Q: A lone tyrosine sits on a helix in this site on the Pseudomonas DUF2750 domain-containing protein, with strands and loops making up much of the rest.

The target sequence is: MNQKKLSGVAALSDTERAEYFVRKVADFEELWGGFENGWLQLEDKDNKKIIPFWPEEIFVQNYINENKVNASPRRIEISHFLEKWIPGMTKDDVKVLIFPIKESQGVLVTPNELADQLKEELEQYE

The starting nanobody is: QVQLVESGGGLVQAEGSLRLSCLVSGDVSSRNAMGWYRQAPGKQREFVARIFGDSLILYADSVRGRFTISKDNSKKTLYLQMGSLQPEDTAVYYCRLLSRGDYWGQGTQVTVSS

Folding the sequences together gives this model.
Amino acid sequence: MNQKKLSGVAALSDTERAEYFVRKVADFEELWGGFENGWLQLEDKDNKKIIPFWPEEIFVQNYINENKVNASPRRIEISHFLEKWIPGMTKDDVKVLIFPIKESQGVLVTPNELADQLKEELEQYE
Amino acid sequence: QVQLVESGGGLVQAEGSLRLSCLVSGDVSSRNAMGWYRQAPGKQREFVARIFGDSLILYADSVRGRFTISKDNSKKTLYLQMGSLQPEDTAVYYCRLLSRGDYWGQGTQVTVSS
Repeated sequence: MNQKKLSGVAALSDTERAEYFVRKVADFEELWGGFENGWLQLEDKDNKKIIPFWPEEIFVQNYINENKVNASPRRIEISHFLEKWIPGMTKDDVKVLIFPIKESQGVLVTPNELADQLKEELEQYE
Repeated sequence: QVQLVESGGGLVQAEGSLRLSCLVSGDVSSRNAMGWYRQAPGKQREFVARIFGDSLILYADSVRGRFTISKDNSKKTLYLQMGSLQPEDTAVYYCRLLSRGDYWGQGTQVTVSS
């Protein structure tokens, strides 16, 4: 089951994984990052901070394992994300990377772009 | 067939610098992620740095600010510029191509003396 789920995600385009992400995060009301002594972060070539997120624990764990990074999955509640993370990342000019995998980088968006997509999707469940 | 060949390792004094190179041969997309990993004796292989395409970079906390990963697509070469080297950086350093095939180089030894 988990292997088929991981293989299915690898066959999706970056855009398809971003759509999957928005649906699952809104449905489960949670998202995931990697954490050790701080949240897993990447940089662009200008050293600007980028924070990756995943829709489910299994995908974060797989990313961590495949890249052999020192981190563990950590859950973020969607309401806390929208209320605290989005404003903080916006203030600090931090970008969001949606659902990177070993084979493909994922979708790079601004915090407000992601927040808008999540809020629109959440309207379906209210 | 994809092959990765590292070079540039050696013996260097603490606070010194080295530049590792990884020559990529075979039919390889420039969009694939590439990275550097290292393994000290008796320890597990650990992540050092990764570059995706030529723009998204991840560093291990232990090397951030001291090491710089880069890529020259025209030379099909991945680089790791290592500065402010310390004895704990002593390890065999491996180049990796992160693709469905998942390729590794043979490794190059870096030894940092105090």

How does the nanobody meet that tyrosine?

A: Its CDR2 residue Arg50 hydrogen-bonds to the target's Tyr63 and to nearby Asn67, while the rest of CDR2 spreads over a strand and a loop. Numbering is sequential along each chain. Every structure and binding outcome here is computed, with nothing measured.

Q: What does the nanobody mutation I57L do?

A: Predicted affinity holds about steady, and the parent sequence stays. Leu57 in CDR2 adds packing against target Glu43 and keeps the backbone hydrogen bond to it, which either side chain permits.

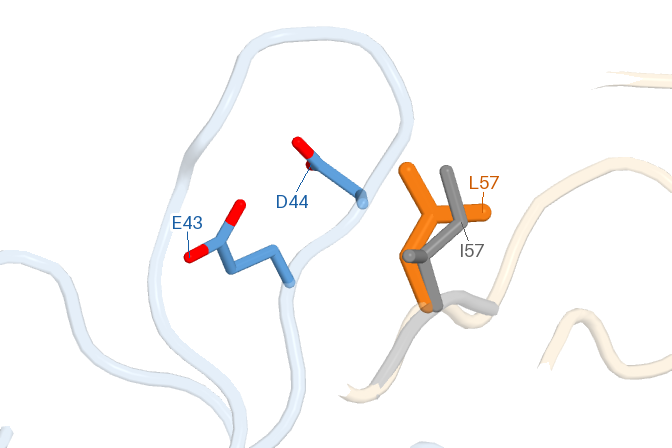
I57L beside target Glu43 and Asp44, with the old side chain gray, the new one orange and target residues blue. Throughout, dashed lines are the polar contacts of just the one model drawn; the discussion ignores those that don't recur across predictions.

Q: And R50E/F52Q/Y59Q?

A: The modelled interface deteriorates sharply, leaving no reliable placement. In the parent's CDR2, Arg50 bonds to the target helix, Phe52 lies against target Glu103, Ser104 and Gln105, and Tyr59 against target Glu43. A charge reverses and two aromatic rings go together, so the blame cannot be divided.

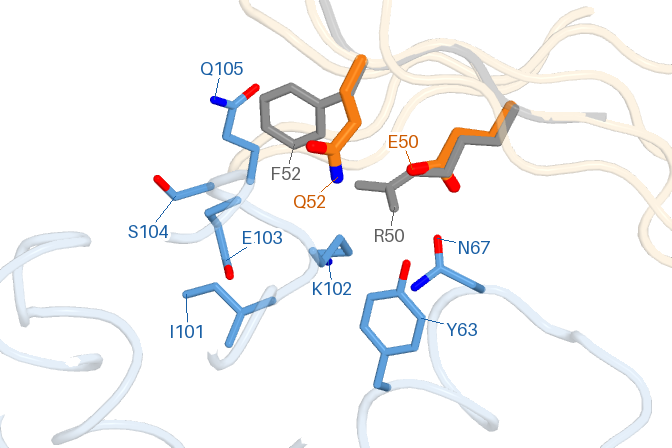
F52Q and R50E laid onto the parent's pose, near target Tyr63, Asn67 and Gln105.

Q: What about S55T/I57L?

A: The modelled interface is no better or worse, so neither mutation is kept. Ser55 in CDR2 shares a backbone hydrogen bond with target Lys45, whereas Thr55 only grazes that stretch. Leu57 gains packing on target Glu43 and Asp44, which may compensate.

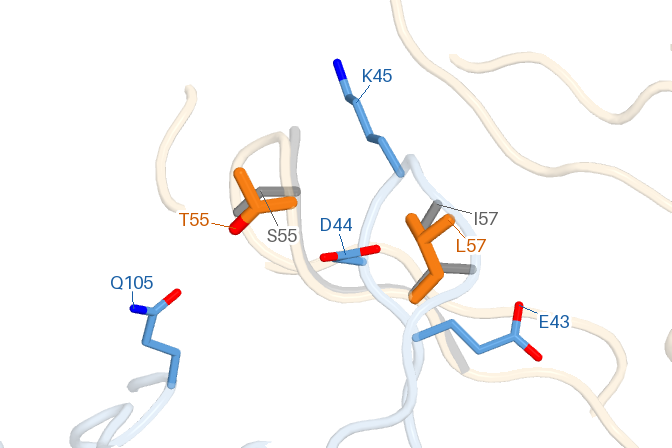
S55T and I57L near target Glu43, Asp44 and Lys45.

Q: How does L98T fare?

A: Predicted affinity falls. Leu98 in CDR3 rests against target Lys102, and with the shorter, more polar threonine the complex becomes uncertain. This particular parent may depend on that contact.

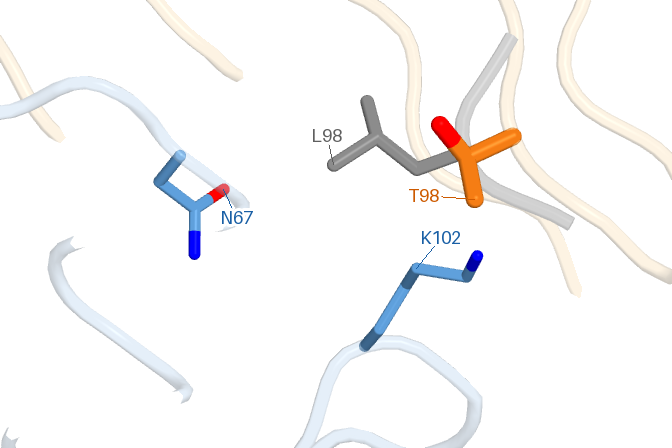
L98T near target Asn67 and Lys102.

Q: And S30N?

A: Predicted affinity is essentially unchanged, and Ser30 stays. Neither residue at this CDR1 position makes a lasting contact with the target.

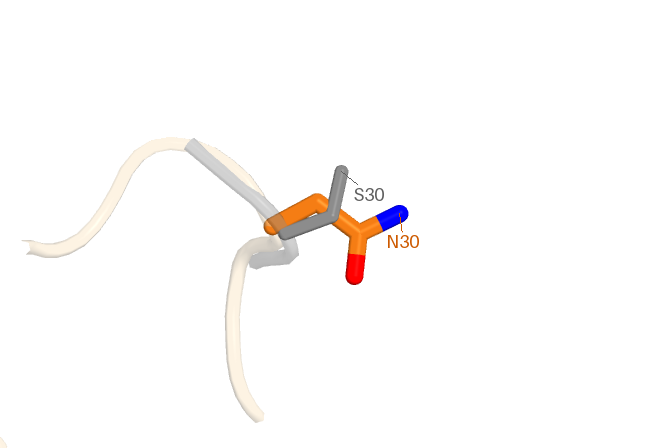
S30N, with no target residue close enough to draw.

Q: What happens with F52R?

A: The modelled interface improves greatly, and this variant becomes the parent sequence. Like phenylalanine, Arg52 lies against target Ser104 and Gln105, but it also hydrogen-bonds to the backbone of target Ile101 and Lys102. Arginine is a long donor suited to exposed loop carbonyls, which probably explains the gain in this setting.

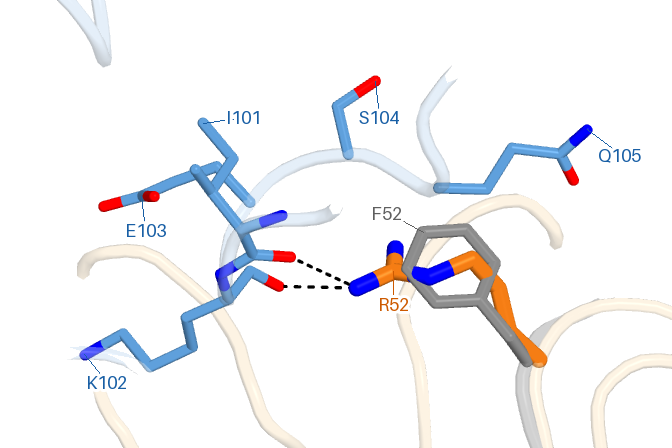
F52R beside target residues Ile101 to Gln105.

Q: What about N32Y/I57L?

A: Predicted affinity falls. Leu57 keeps the backbone bond to target Glu43 and adds packing there, while CDR1 position 32 has no stable contact before or after. The contacts do not explain the loss.

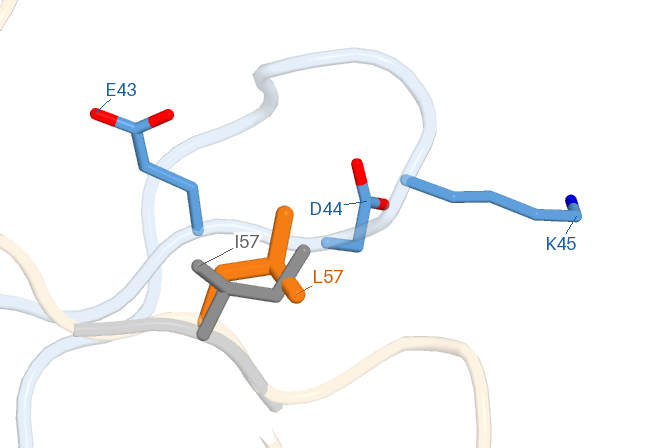
I57L near target Glu43, Asp44 and Lys45.

Q: And R50L/S55T/R96S?

A: Predicted affinity falls steeply, and the nanobody cannot be placed with confidence. In the parent, Arg50 bonds to target Tyr63, Ser55 touches target Asp44, and CDR3's Arg96 bonds to the backbone of target Glu66. Losing both arginines may release the helix, though neither is changed alone.

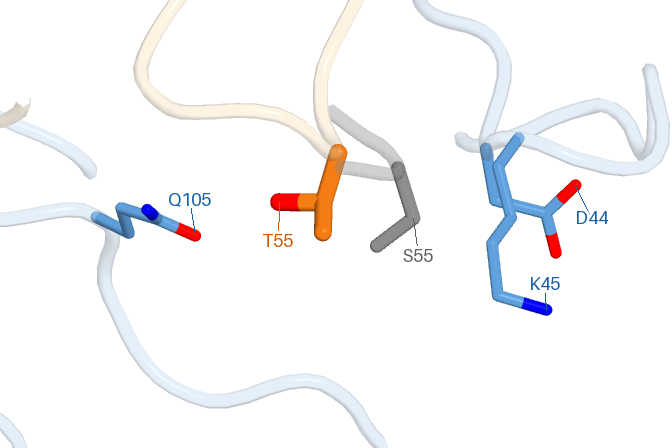
S55T near target Asp44, Lys45 and Gln105.

Q: What does S55G/L58M do?

A: The modelled interface improves, and both mutations join the parent sequence. In CDR2, Leu58 contacts target Leu40 and Leu42, whereas the longer, flexible Met58 spans Leu42 and Tyr63, and its sulfur suits an aromatic neighbor. Gly55 gives up packing on target Asp44 and just brushes Glu43. The nanobody's Arg52 shifts its bonding to the backbone of target Gln105, a residue that nanobody Asp54 now touches too.

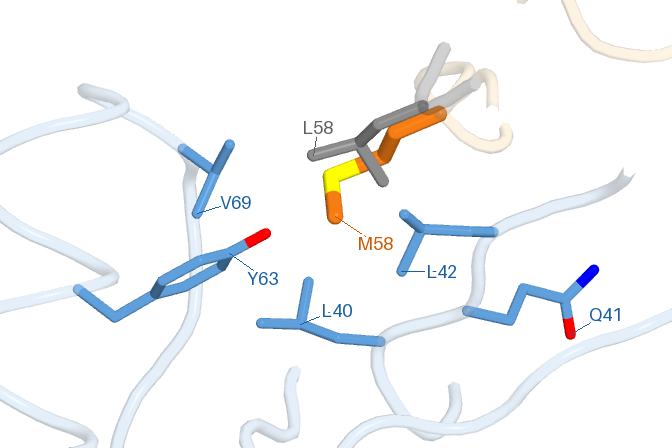
L58M among target Leu40, Leu42 and Tyr63.

Q: And G55T?

A: The modelled interface deteriorates. Thr55 only skims target Glu43 to Lys45, while nanobody Arg52 and Asp54 lose their bond and packing, respectively, with target Gln105. Glycine may allow a turn that branched threonine resists.

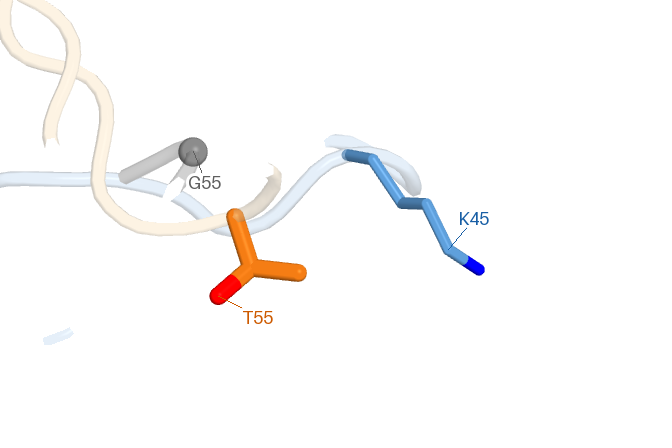
G55T beside target Lys45.

Q: What about M58L?

A: There is a large fall in predicted affinity. Leu58 meets target Leu40 in place of Leu42 and Tyr63, and framework Arg64 stops packing against target Gln41. This single reversal suggests that methionine's reach matters.

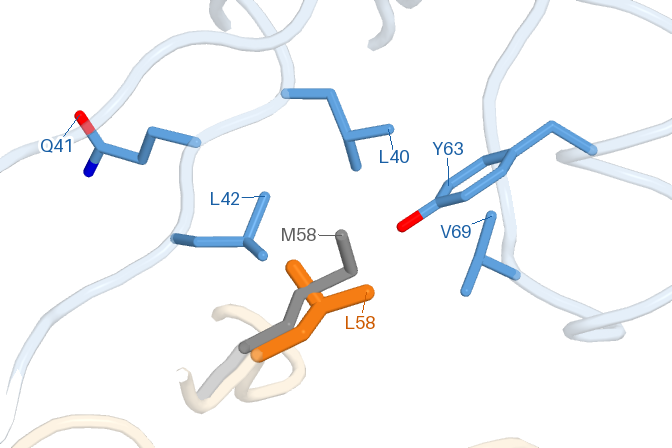
M58L among target Leu40, Leu42 and Tyr63.

Q: How does R52W fare?

A: Predicted affinity falls. Trp52 lies against target Leu42 and Gln105 but lacks arginine's bond to the Gln105 backbone. New contacts elsewhere, including a bond from nanobody Asp54 to that glutamine, apparently do not make up for it, or the larger ring may fit less well.

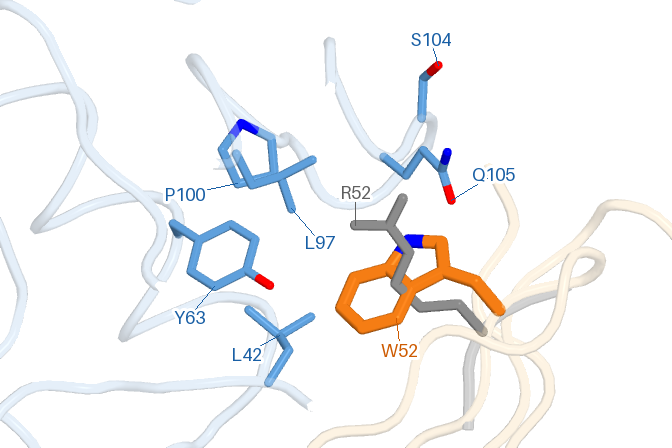
R52W near target Leu42, Tyr63 and Gln105.

Q: And D54N?

A: The modelled interface deteriorates badly, with no dependable pose left. Asp54 in CDR2 sits against target Gln105 in the parent. Asparagine is similar in size but neutral, so the carboxylate seems important, perhaps as an acceptor or in shaping the turn.

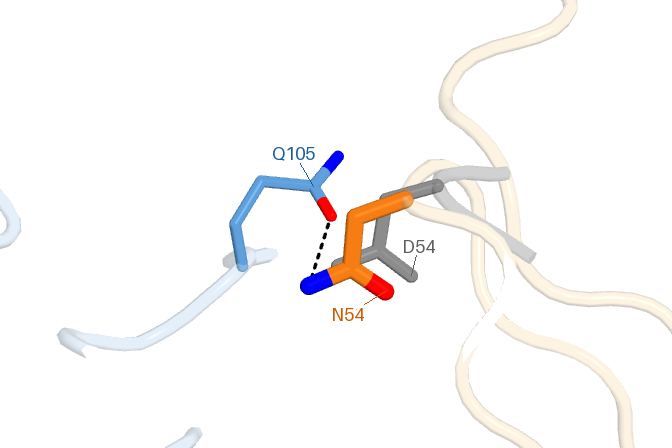
D54N beside target Gln105.

Q: What happens with R52L/R96S/S99V?

A: Predicted affinity falls a long way. Leu52 trades target Gln105 for Leu42, Ser96 loses arginine's bond to target Glu66, and CDR3's Val99 loses serine's backbone bond to target Lys102. The bond from Arg50 to target Tyr63 also goes. A new salt bridge between nanobody Asp102 and target Lys68 does not rescue the variant.

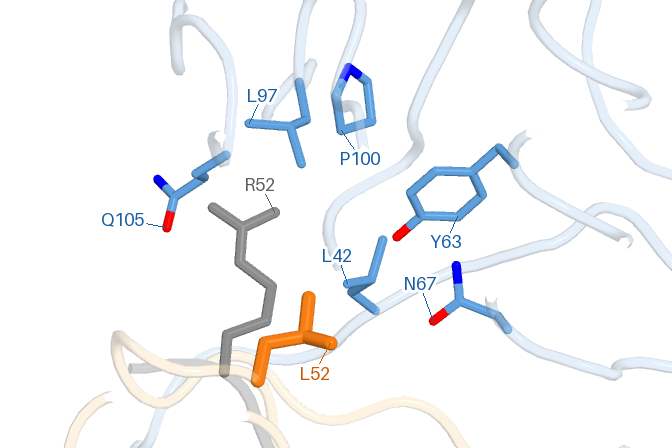
R52L near target Leu42, Tyr63 and Gln105.

Q: And G55T/M58L?

A: The modelled interface deteriorates markedly, in line with each mutation alone. Thr55 makes only glancing contacts, and Leu58 covers target Leu40 and Leu42 but misses Tyr63. Arg52 returns from the backbone of target Gln105 to that of Ile101 and Lys102.

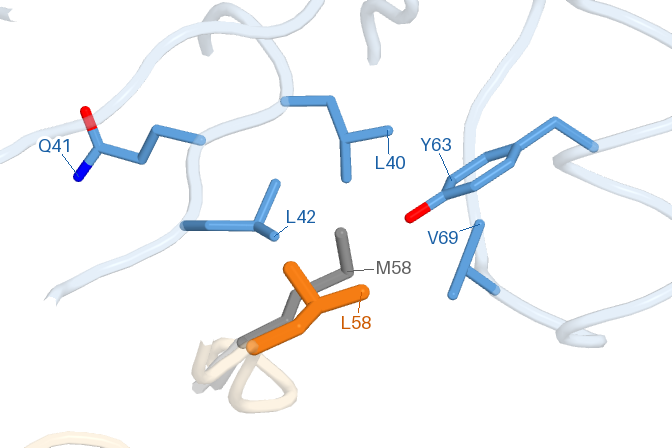
M58L near target Leu40, Leu42 and Tyr63.

Q: What does N32Y/I57L do in this parent?

A: Predicted affinity again falls. Position 57 retains its backbone bond to target Glu43, and position 32 still has no stable partner. Since I57L alone is neutral in the starting design, suspicion rests on Tyr32, though no contact shows why.

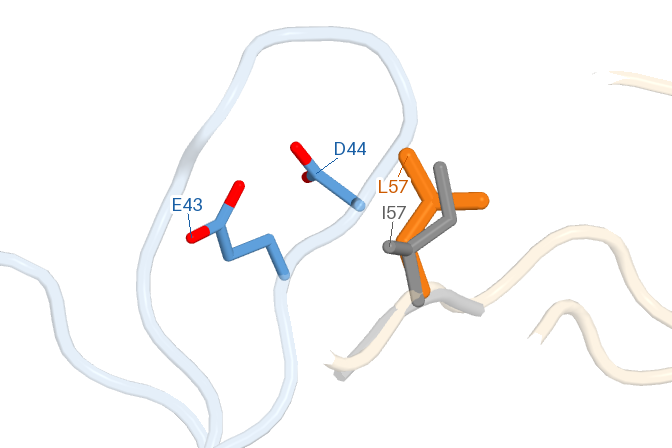
I57L beside target Glu43 and Asp44.

Q: What about R52F/I57L/L98T?

A: Predicted affinity rises, making this variant the parent sequence. Phe52 leaves arginine's partner, target Gln105, for Leu42 and Asn67, a different seat from the one it has at the start. Leu57 keeps the backbone bond, Thr98 only grazes target Lys102, and Arg50 loses its bond to target Tyr63. Leu98 is already peripheral in the previous parent, which may make threonine tolerable. The ring's nonpolar contact could help, but no mutation is isolated.

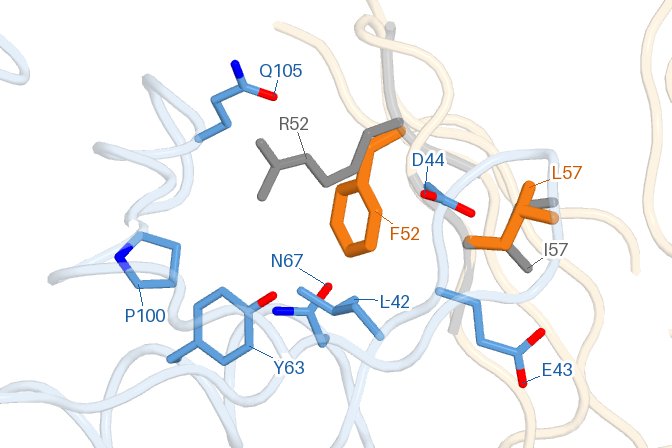
R52F and I57L near target Leu42, Glu43 and Asn67.

Q: And N32Y/G55T?

A: The modelled interface deteriorates severely. Neither position has a stable contact in the parent; Tyr32 gains none, and Thr55 makes only faint ones. Phe52 slips from target Leu42 and Asn67 back to Glu103 and Ser104, and Asp54 loses its packing on target Gln105. That fits threonine reshaping CDR2, although Tyr32 may contribute.

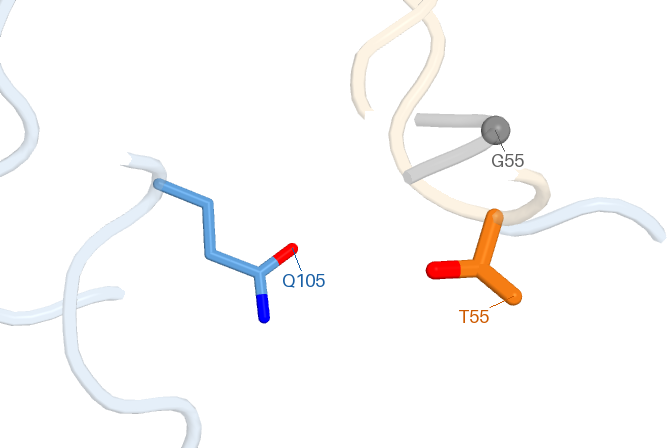
G55T beside target Gln105.

Q: Which design is best overall?

A: The one carrying S55G/I57L/L58M/L98T, with Phe52 restored. Its modelled interface is confident, and its predicted affinity is far above that of the start.

Its sequence is: QVQLVESGGGLVQAEGSLRLSCLVSGDVSSRNAMGWYRQAPGKQREFVARIFGDGLLMYADSVRGRFTISKDNSKKTLYLQMGSLQPEDTAVYYCRLTSRGDYWGQGTQVTVSS

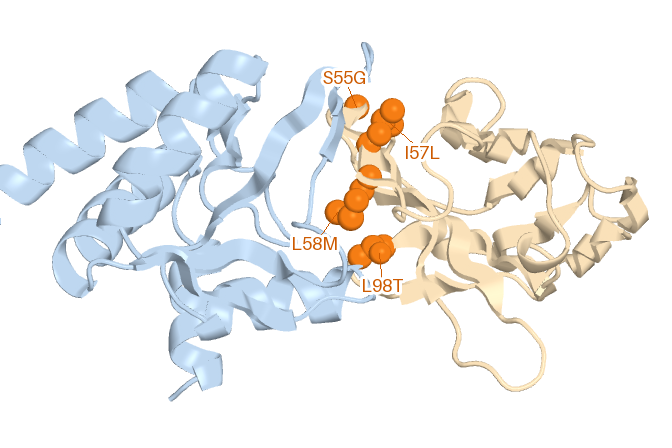
The final complex, with the target pale blue, the nanobody pale orange and side chains that differ from the start as orange spheres.

Q: What does this target want from a binder?

A: The predictions favor a flexible, nonpolar Met58 over target Leu40, Leu42 and Tyr63, an Asp54 beside target Gln105, and glycine at 55. Position 57 pairs its backbone with target Glu43 as either isoleucine or leucine. Position 52 depends on context, with arginine bonding to the target's loop backbone or phenylalanine seated on Leu42 and Asn67.

The long donors Arg50 and Arg96 hold target Asn67 and Glu66. Though never varied, framework Tyr37, Phe47 and Trp104 cover target Lys68 and Val69, and Arg64 forms a salt bridge with target Glu43. In the nanobody, the predictions argue against neutralizing Asp54, exchanging Gly55 for threonine, returning Met58 to leucine, and combinations that introduce Tyr32 or remove Arg50 or Arg96.